# Designing a minibinder against a putative PTS sugar transporter subunit IIA from Ichthyocystis

Target sequence: MSILSELLPPANVLVDVEVNSVKKLFELMGVFFENRYSLSKDVVYQALFARERLGSTMLAKSSGWAMPHAVITSISEVLCGLVLLRNSIVFDQRGWRASVFLFVLIPPSWRDRVSCVYNEWRLLSEQKDVVETVEGMDNPSALYQYLFHFSSN

Starting binder sequence: DDDDDEEELEELAEELIEILERIEKNGGSDKEYKELKAVYRKMVKKSEDNEDYSLQEYHDLIIDVLEEIGNDRAEYLFKLFMIYLAFE

Co-folded model of the target and the binder:
Amino acid sequence: MSILSELLPPANVLVDVEVNSVKKLFELMGVFFENRYSLSKDVVYQALFARERLGSTMLAKSSGWAMPHAVITSISEVLCGLVLLRNSIVFDQRGWRASVFLFVLIPPSWRDRVSCVYNEWRLLSEQKDVVETVEGMDNPSALYQYLFHFSSN
Amino acid sequence: DDDDDEEELEELAEELIEILERIEKNGGSDKEYKELKAVYRKMVKKSEDNEDYSLQEYHDLIIDVLEEIGNDRAEYLFKLFMIYLAFE
Repeated sequence: MSILSELLPPANVLVDVEVNSVKKLFELMGVFFENRYSLSKDVVYQALFARERLGSTMLAKSSGWAMPHAVITSISEVLCGLVLLRNSIVFDQRGWRASVFLFVLIPPSWRDRVSCVYNEWRLLSEQKDVVETVEGMDNPSALYQYLFHFSSN
Repeated sequence: DDDDDEEELEELAEELIEILERIEKNGGSDKEYKELKAVYRKMVKKSEDNEDYSLQEYHDLIIDVLEEIGNDRAEYLFKLFMIYLAFE
């Protein structure tokens, strides 16, 4: 059973997203979590950037995938959003680009369990055929089905 | 000099790997998380004492050292450690 399929609602999958910077991406997702879960967009935005300043949340540099995350003390369950950009953006101070982002807002109670989420996303990002297939997708339902119903078999 | 700093960073990186492997194997205890935090604070202090590197640049250097010692697993363990730090 895929933990990501349990945590990520299909409605939280966004494709063909046009942003040109990490700042714009995090602003968009701050608004997304505010609208959907009544979080403060400023709290979400600042928490994501504070975590990113500790070190890039890029996965394998050849994949272009990342898992931006932050601990949000006001939530009691993990909140996930999956974003596929139309065009990659520079996401790492080394100049590496990313286009596929699993955003994970984490309640403090998940400290001992968050590694399962990270590991599942990382292993997907290491499969070249998966990465190549995802790159061209423009349908959120198809992307969700491909990634997570594929994993659940 | 720079060689001495790099050698001490390598020793800290090896210590991180040992702690992270115990946490992964055993599920982590308050003691082990305190050990992680203590090693991280040494790294932060080394970053602050070295005007040539920002904290993020120091973390990138740590990743490079971990790759040399422990390949893909070392990078995985360090990124897992960065996730654990988010709970602090």

All structures and binding outcomes here are predicted by a computer model, not measured.

## 1. Y84K

Y84K, in the binder's fourth helix, is predicted to improve binding greatly, and the mutant becomes the incumbent, the best design so far. The tyrosine only grazes target R111 and S115, and the lysine only grazes R111, so the local contacts do not explain the gain.

New contacts appear elsewhere. Binder Q56 hydrogen-bonds to the backbone of target E52 and rests against R53, while binder M82 reaches target R51. The change may let the binder settle differently against this region.

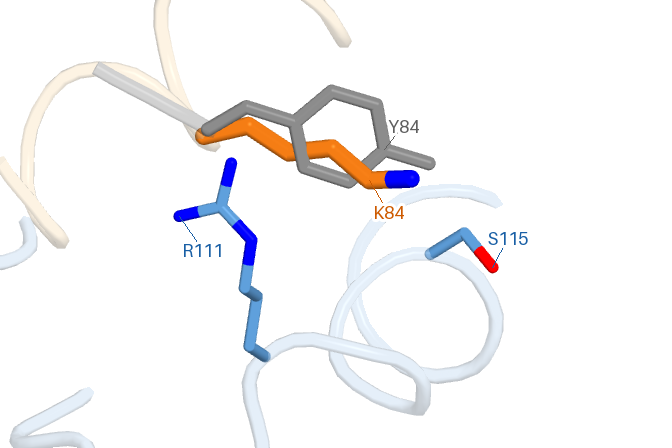
Y84K beside target R111 and S115, with the old side chain in gray, the new one in orange and target residues in blue. Each close-up shows one of several predicted models, with close polar atoms joined by dashes; the text follows the consensus of the predictions, so the two can differ.

## 2. M82S

With M82S, also in helix 4, the binder is far less likely to bind, by the model. Methionine lies against target R51 and L54, whereas the serine mutant has no reliably predicted placement on the target. A short, polar side chain probably cannot replace the long, flexible, nonpolar one that covers this patch. M82 stays.

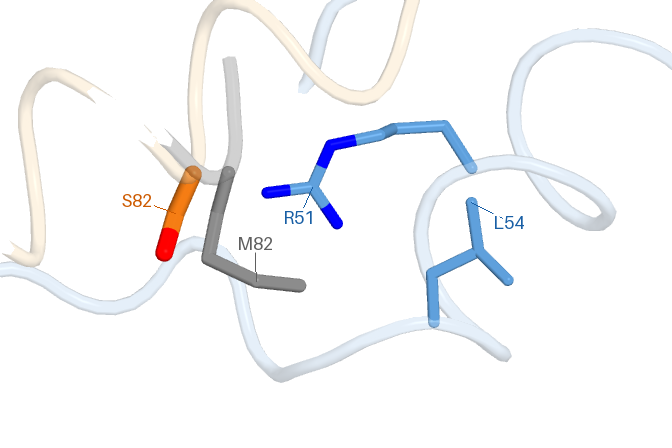
M82S with target R51 and L54.

## 3. E88N

Changing the binder's last residue, E88N, is expected to hurt badly and is not kept. Glutamate and asparagine both merely brush target R111, so the contacts offer little explanation. Losing a negative charge near that arginine could weaken a longer-range attraction.

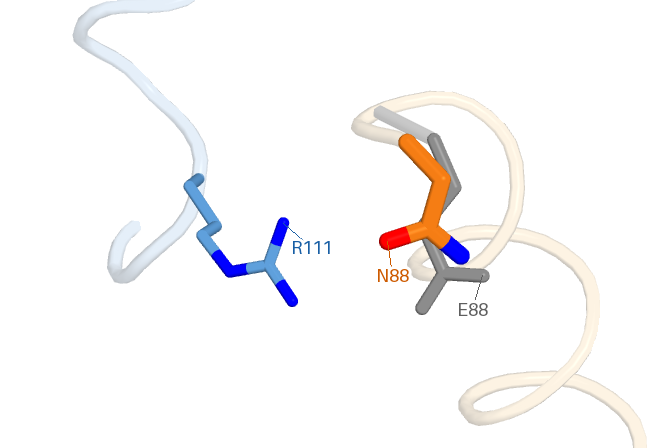
E88N near target R111.

## 4. Y40E and A86G

This mutant combines Y40E in helix 2 with A86G in helix 4 and ranks far worse than the incumbent, which stands. Binder Y40 has only marginal contact with target L54, as does binder A86 with target V71, yet the model cannot place the mutant with confidence.

Glycine tends to destabilize helices, and replacing an aromatic ring with a charge may disturb the binder's own packing. Either change could be responsible.

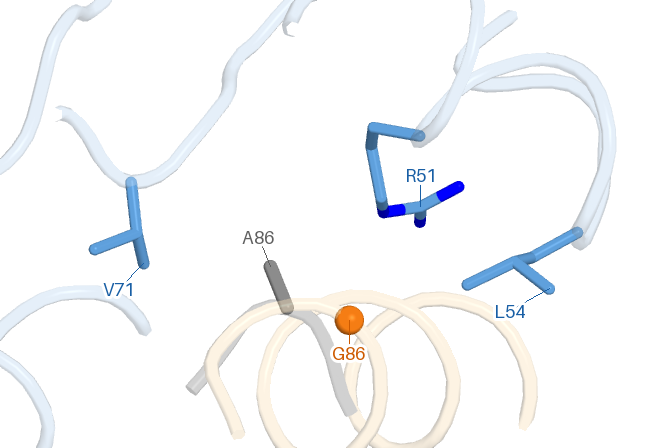
A86G with target R51, L54 and V71.

## 5. L55F and F87Y

Together, L55F in helix 3 and F87Y in helix 4 are predicted to impair binding severely, and both are dropped. In the incumbent, binder L55 contacts target L54, and binder F87 nestles among target V71, I106, P108, W110, R111 and V114. The mutant yields no dependable complex.

Tyrosine's hydroxyl may be hard to accommodate in that largely nonpolar pocket, but the bulkier ring at position 55 could also cause crowding.

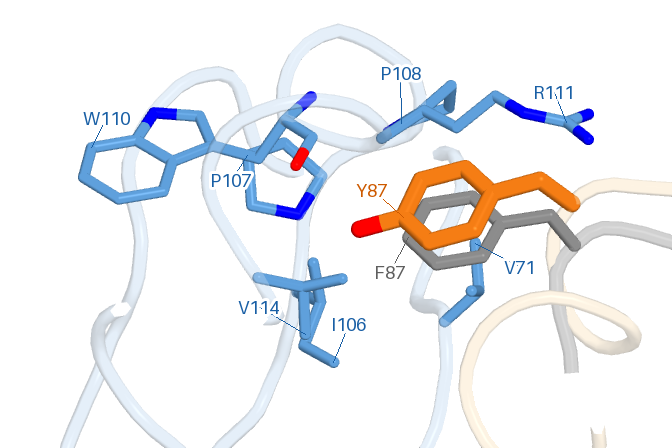
F87Y among target V71, I106, P108, W110, R111 and V114.

## 6. E57D and Y76E

Pairing E57D in helix 3 with Y76E in helix 4 leaves predicted binding about the same, so the incumbent remains. Binder Y76 lies against target Y118, N119 and R122 and hydrogen-bonds to N119. Glutamate trades that broad contact for a salt bridge with R122.

Binder D57 hydrogen-bonds to target Q93, which E57 hardly reaches. Binder D60 also gains a hydrogen bond to Q93 and a salt bridge with target R94. These polar gains may roughly offset the loss of the ring.

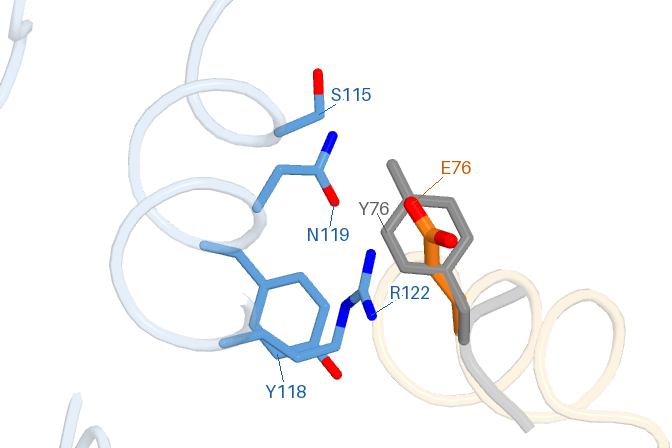
Y76E with target Y118, N119 and R122.

## 7. Q56N

Q56N, in helix 3, ranks about level with the incumbent and is not adopted. Glutamine hydrogen-bonds to the backbone of target E52 and touches R53 and Q93. Asparagine, one methylene shorter, retains only the Q93 contact, and binder L55 loses touch with target L54. The lost contacts appear to contribute little overall.

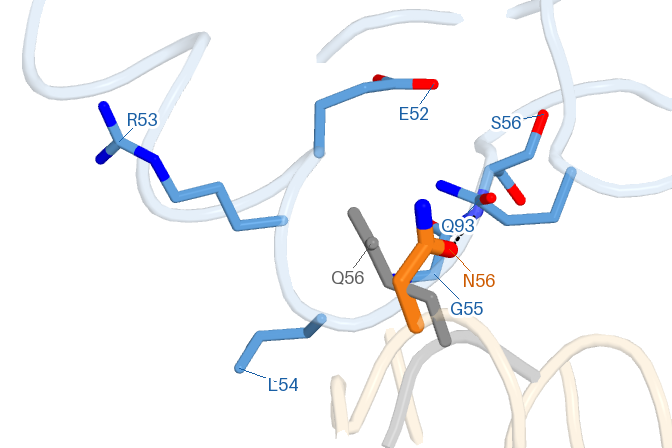
Q56N with target E52, R53 and Q93.

## 8. E67H and Y76L

The model makes binding less likely with E67H in helix 3 and Y76L in helix 4, and neither is retained. Binder E67 rests against target K61, a suitable neighbor for an acid, while histidine finds no stable partner. Leucine at 76 still meets target Y118 and R122 but cannot form the tyrosine's hydrogen bond to N119.

Binder K79 also loses its hydrogen bond to the backbone of target M58. Gains by binder D60 at target Q93 and R94 apparently fail to compensate, though the cost cannot be assigned to either change.

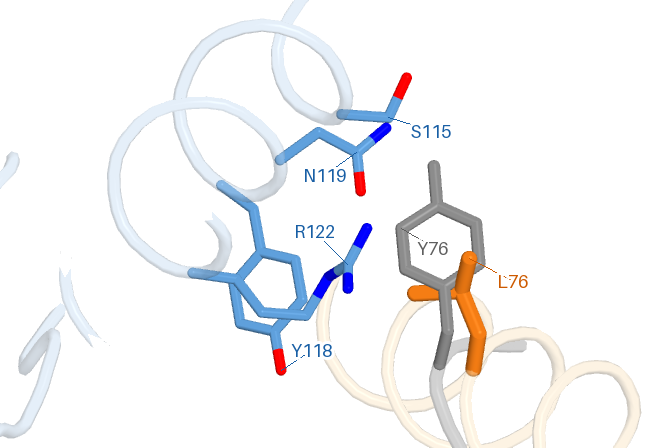
Y76L with target Y118, N119 and R122.

## 9. E57D and Y76R

E57D combined with Y76R is expected to help, and this mutant becomes the incumbent. Binder D57 again hydrogen-bonds to target Q93, as does binder D60, which no longer sits close to the like-charged target D92. Binder L80 gains contact with target Y118.

R76 gives up the tyrosine's contacts with target Y118 and N119 and lies against R122, despite their shared positive charge. Mutant 6 differs only in having glutamate here, so arginine is the preferred partner for E57D. The contacts do not explain this preference, since glutamate is the one that forms a salt bridge with R122.

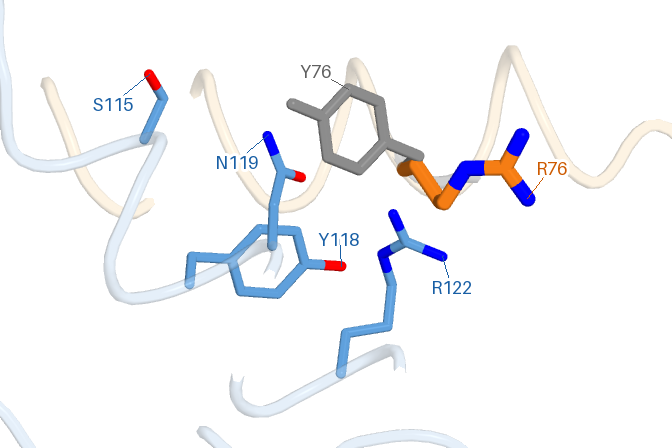
Y76R with target Y118, N119 and R122.

## 10. K79Q and L80E

The neighboring helix 4 changes K79Q and L80E rank far worse, leaving the incumbent in place. Binder Q79 keeps the lysine's contact with target Y118 but lacks its hydrogen bond to the backbone of M58. Binder E80 lies against target S115 and Y118, as leucine does, and adds a hydrogen bond to N119.

Partly burying a carboxylate may cost more than that bond returns, although this pair alone cannot show which change is at fault.

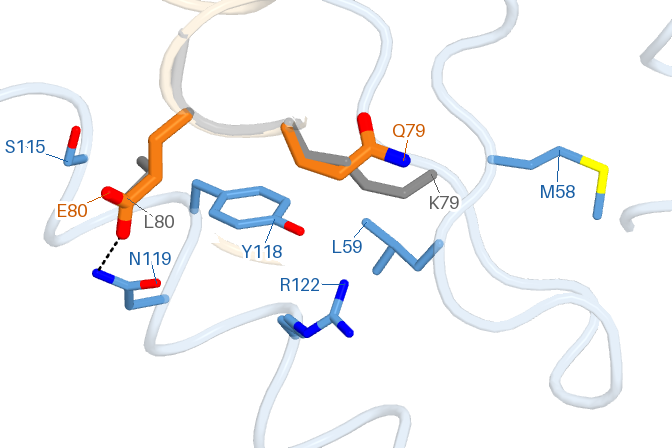
L80E and K79Q with target M58, S115, Y118 and N119.

## 11. L80E and I83V

A large loss of binding is predicted for L80E together with I83V, both in helix 4, and the pair is discarded. In the incumbent, binder L80 covers target S115 and Y118, and binder I83 fits against target H69, V114 and Y118. The mutant has no convincing bound arrangement.

Valine removes a methylene and glutamate adds a charge, so together they plausibly undermine a continuous nonpolar surface.

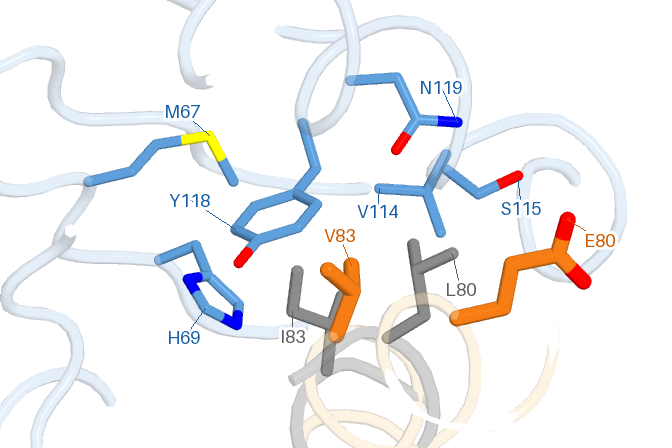
I83V and L80E with target H69, V114, S115 and Y118.

## 12. Q56S and K79Q

Q56S in helix 3 and K79Q in helix 4 are predicted to improve binding, and both pass into the new incumbent. At binder position 56, serine exchanges glutamine's contact and backbone hydrogen bond with target R53 for a contact and hydrogen bond with Q93.

Binder Q79 now preserves the bond to the backbone of target M58 and adds hydrogen bonds to Y118 and R122. Its amide can both donate and accept, whereas the lysine side chain only donates. Salt bridges also appear from binder D64 to target K61, binder E75 to target R122, and binder R76 to target E126. This wider network may explain the gain, but the credit belongs to the pair.

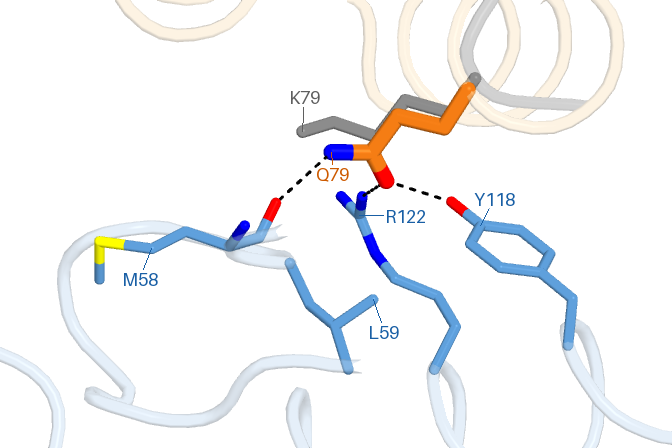
K79Q with target M58, Y118 and R122.

## 13. H59A and K84V

Binding becomes much less likely, by the model, with H59A in helix 3 and K84V in helix 4, so the incumbent is unchanged. Binder H59 lies along target L54, G55 and S56, while binder K84 scarcely reaches target R111. The mutant cannot be confidently positioned.

Alanine would leave much of the histidine's space empty. However, mutant 1 shows that position 84 matters despite its slight contact, so valine may contribute too.

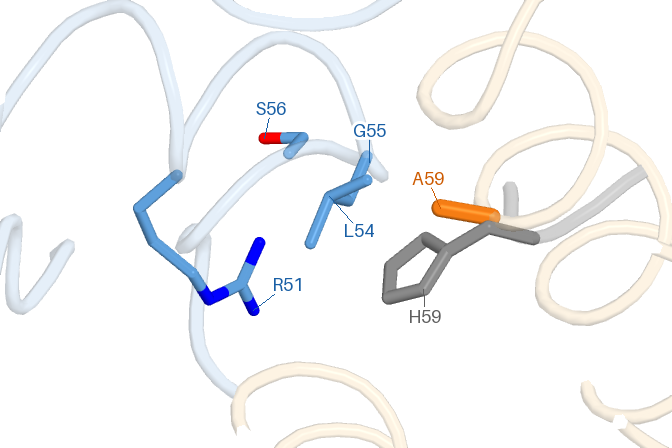
H59A, laid onto the incumbent's pose, with target L54, G55 and S56.

## 14. L80E

On its own, L80E is expected to hurt, and leucine is retained. Glutamate again keeps the contacts with target S115 and Y118 and hydrogen-bonds to N119. However, binder Q79 loses its hydrogen bonds to target Y118 and R122, and binder D60 loses its packing against target Q93.

A charge here seems to unsettle the surrounding network. This isolated result suggests that L80E also contributes to the losses in mutants 10 and 11.

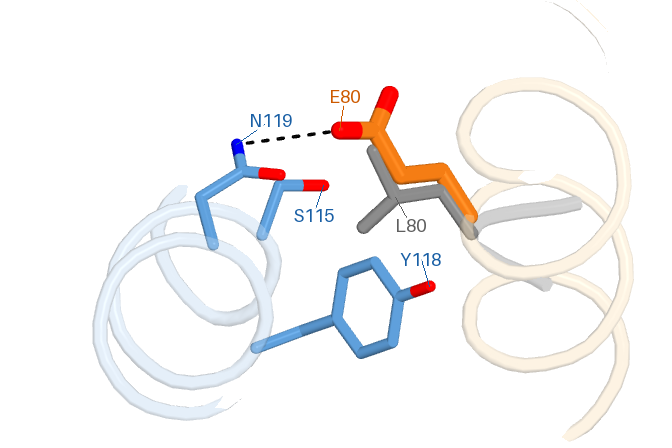
L80E with target S115, Y118 and N119.

## 15. Y40S and D72W

Y40S in helix 2 with D72W in helix 4 ranks far worse, and the incumbent holds. Binder Y40 only skims target L54, and binder D72 sits near the like-charged target E126. Although tryptophan removes that charge, no trustworthy complex emerges.

Both mutants that replace Y40 lose a clear placement, hinting that its ring supports the binder's fold, but each carries a second change.

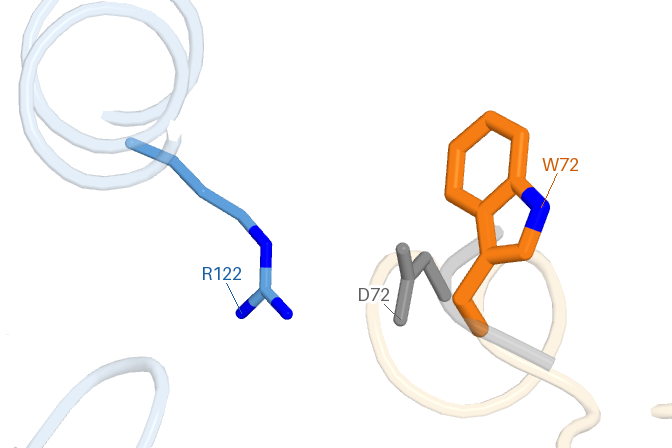
D72W near target R122.

## What the predictions favor

The best design is mutant 12, which carries Q56S, E57D, Y76R, K79Q and Y84K. It ranks far better than the start and has a confidently predicted interface.

Final binder sequence: DDDDDEEELEELAEELIEILERIEKNGGSDKEYKELKAVYRKMVKKSEDNEDYSLSDYHDLIIDVLEEIGNDRAERLFQLFMIKLAFE

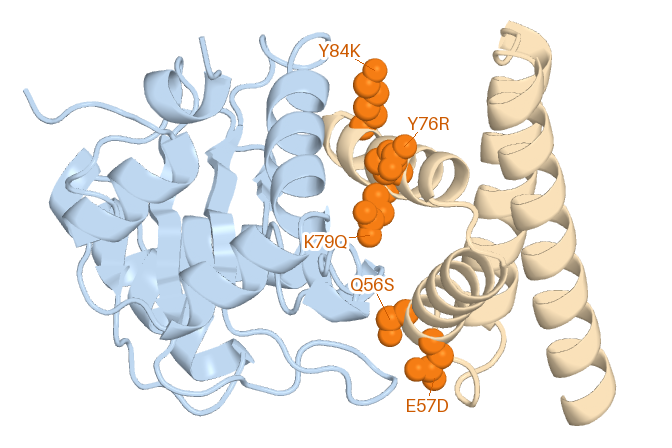
The final complex, with the target in pale blue, the binder in pale orange and side chains that differ from the start as orange spheres.

The predictions favor a nonpolar face on binder helix 4: leucine at 80 against target S115 and Y118, methionine at 82 against R51 and L54, isoleucine at 83 against H69, V114 and Y118, and phenylalanine at 87 in the pocket around V71, I106 and W110. Only positions 80 and 82 are tested singly.

Polar side chains border that face. Binder Q79 hydrogen-bonds to target Y118, R122 and the M58 backbone, while binder E75 and R76 pair with target R122 and E126. On helix 3, binder S56, D57 and D60 meet target Q93, and binder D64 bridges target K61 and R94. Binder H59 covers target L54 to S56, and binder E67 meets target K61.

The model also prefers lysine to tyrosine at binder position 84 and glutamate to asparagine at 88, although both positions make little contact. The clearest changes to avoid are a small polar residue at 82 and an acid at 80, even one that adds a hydrogen bond. Paired changes suggest caution about shrinking binder H59 or I83, adding a hydroxyl at 87, placing glycine at 86 or replacing Y40.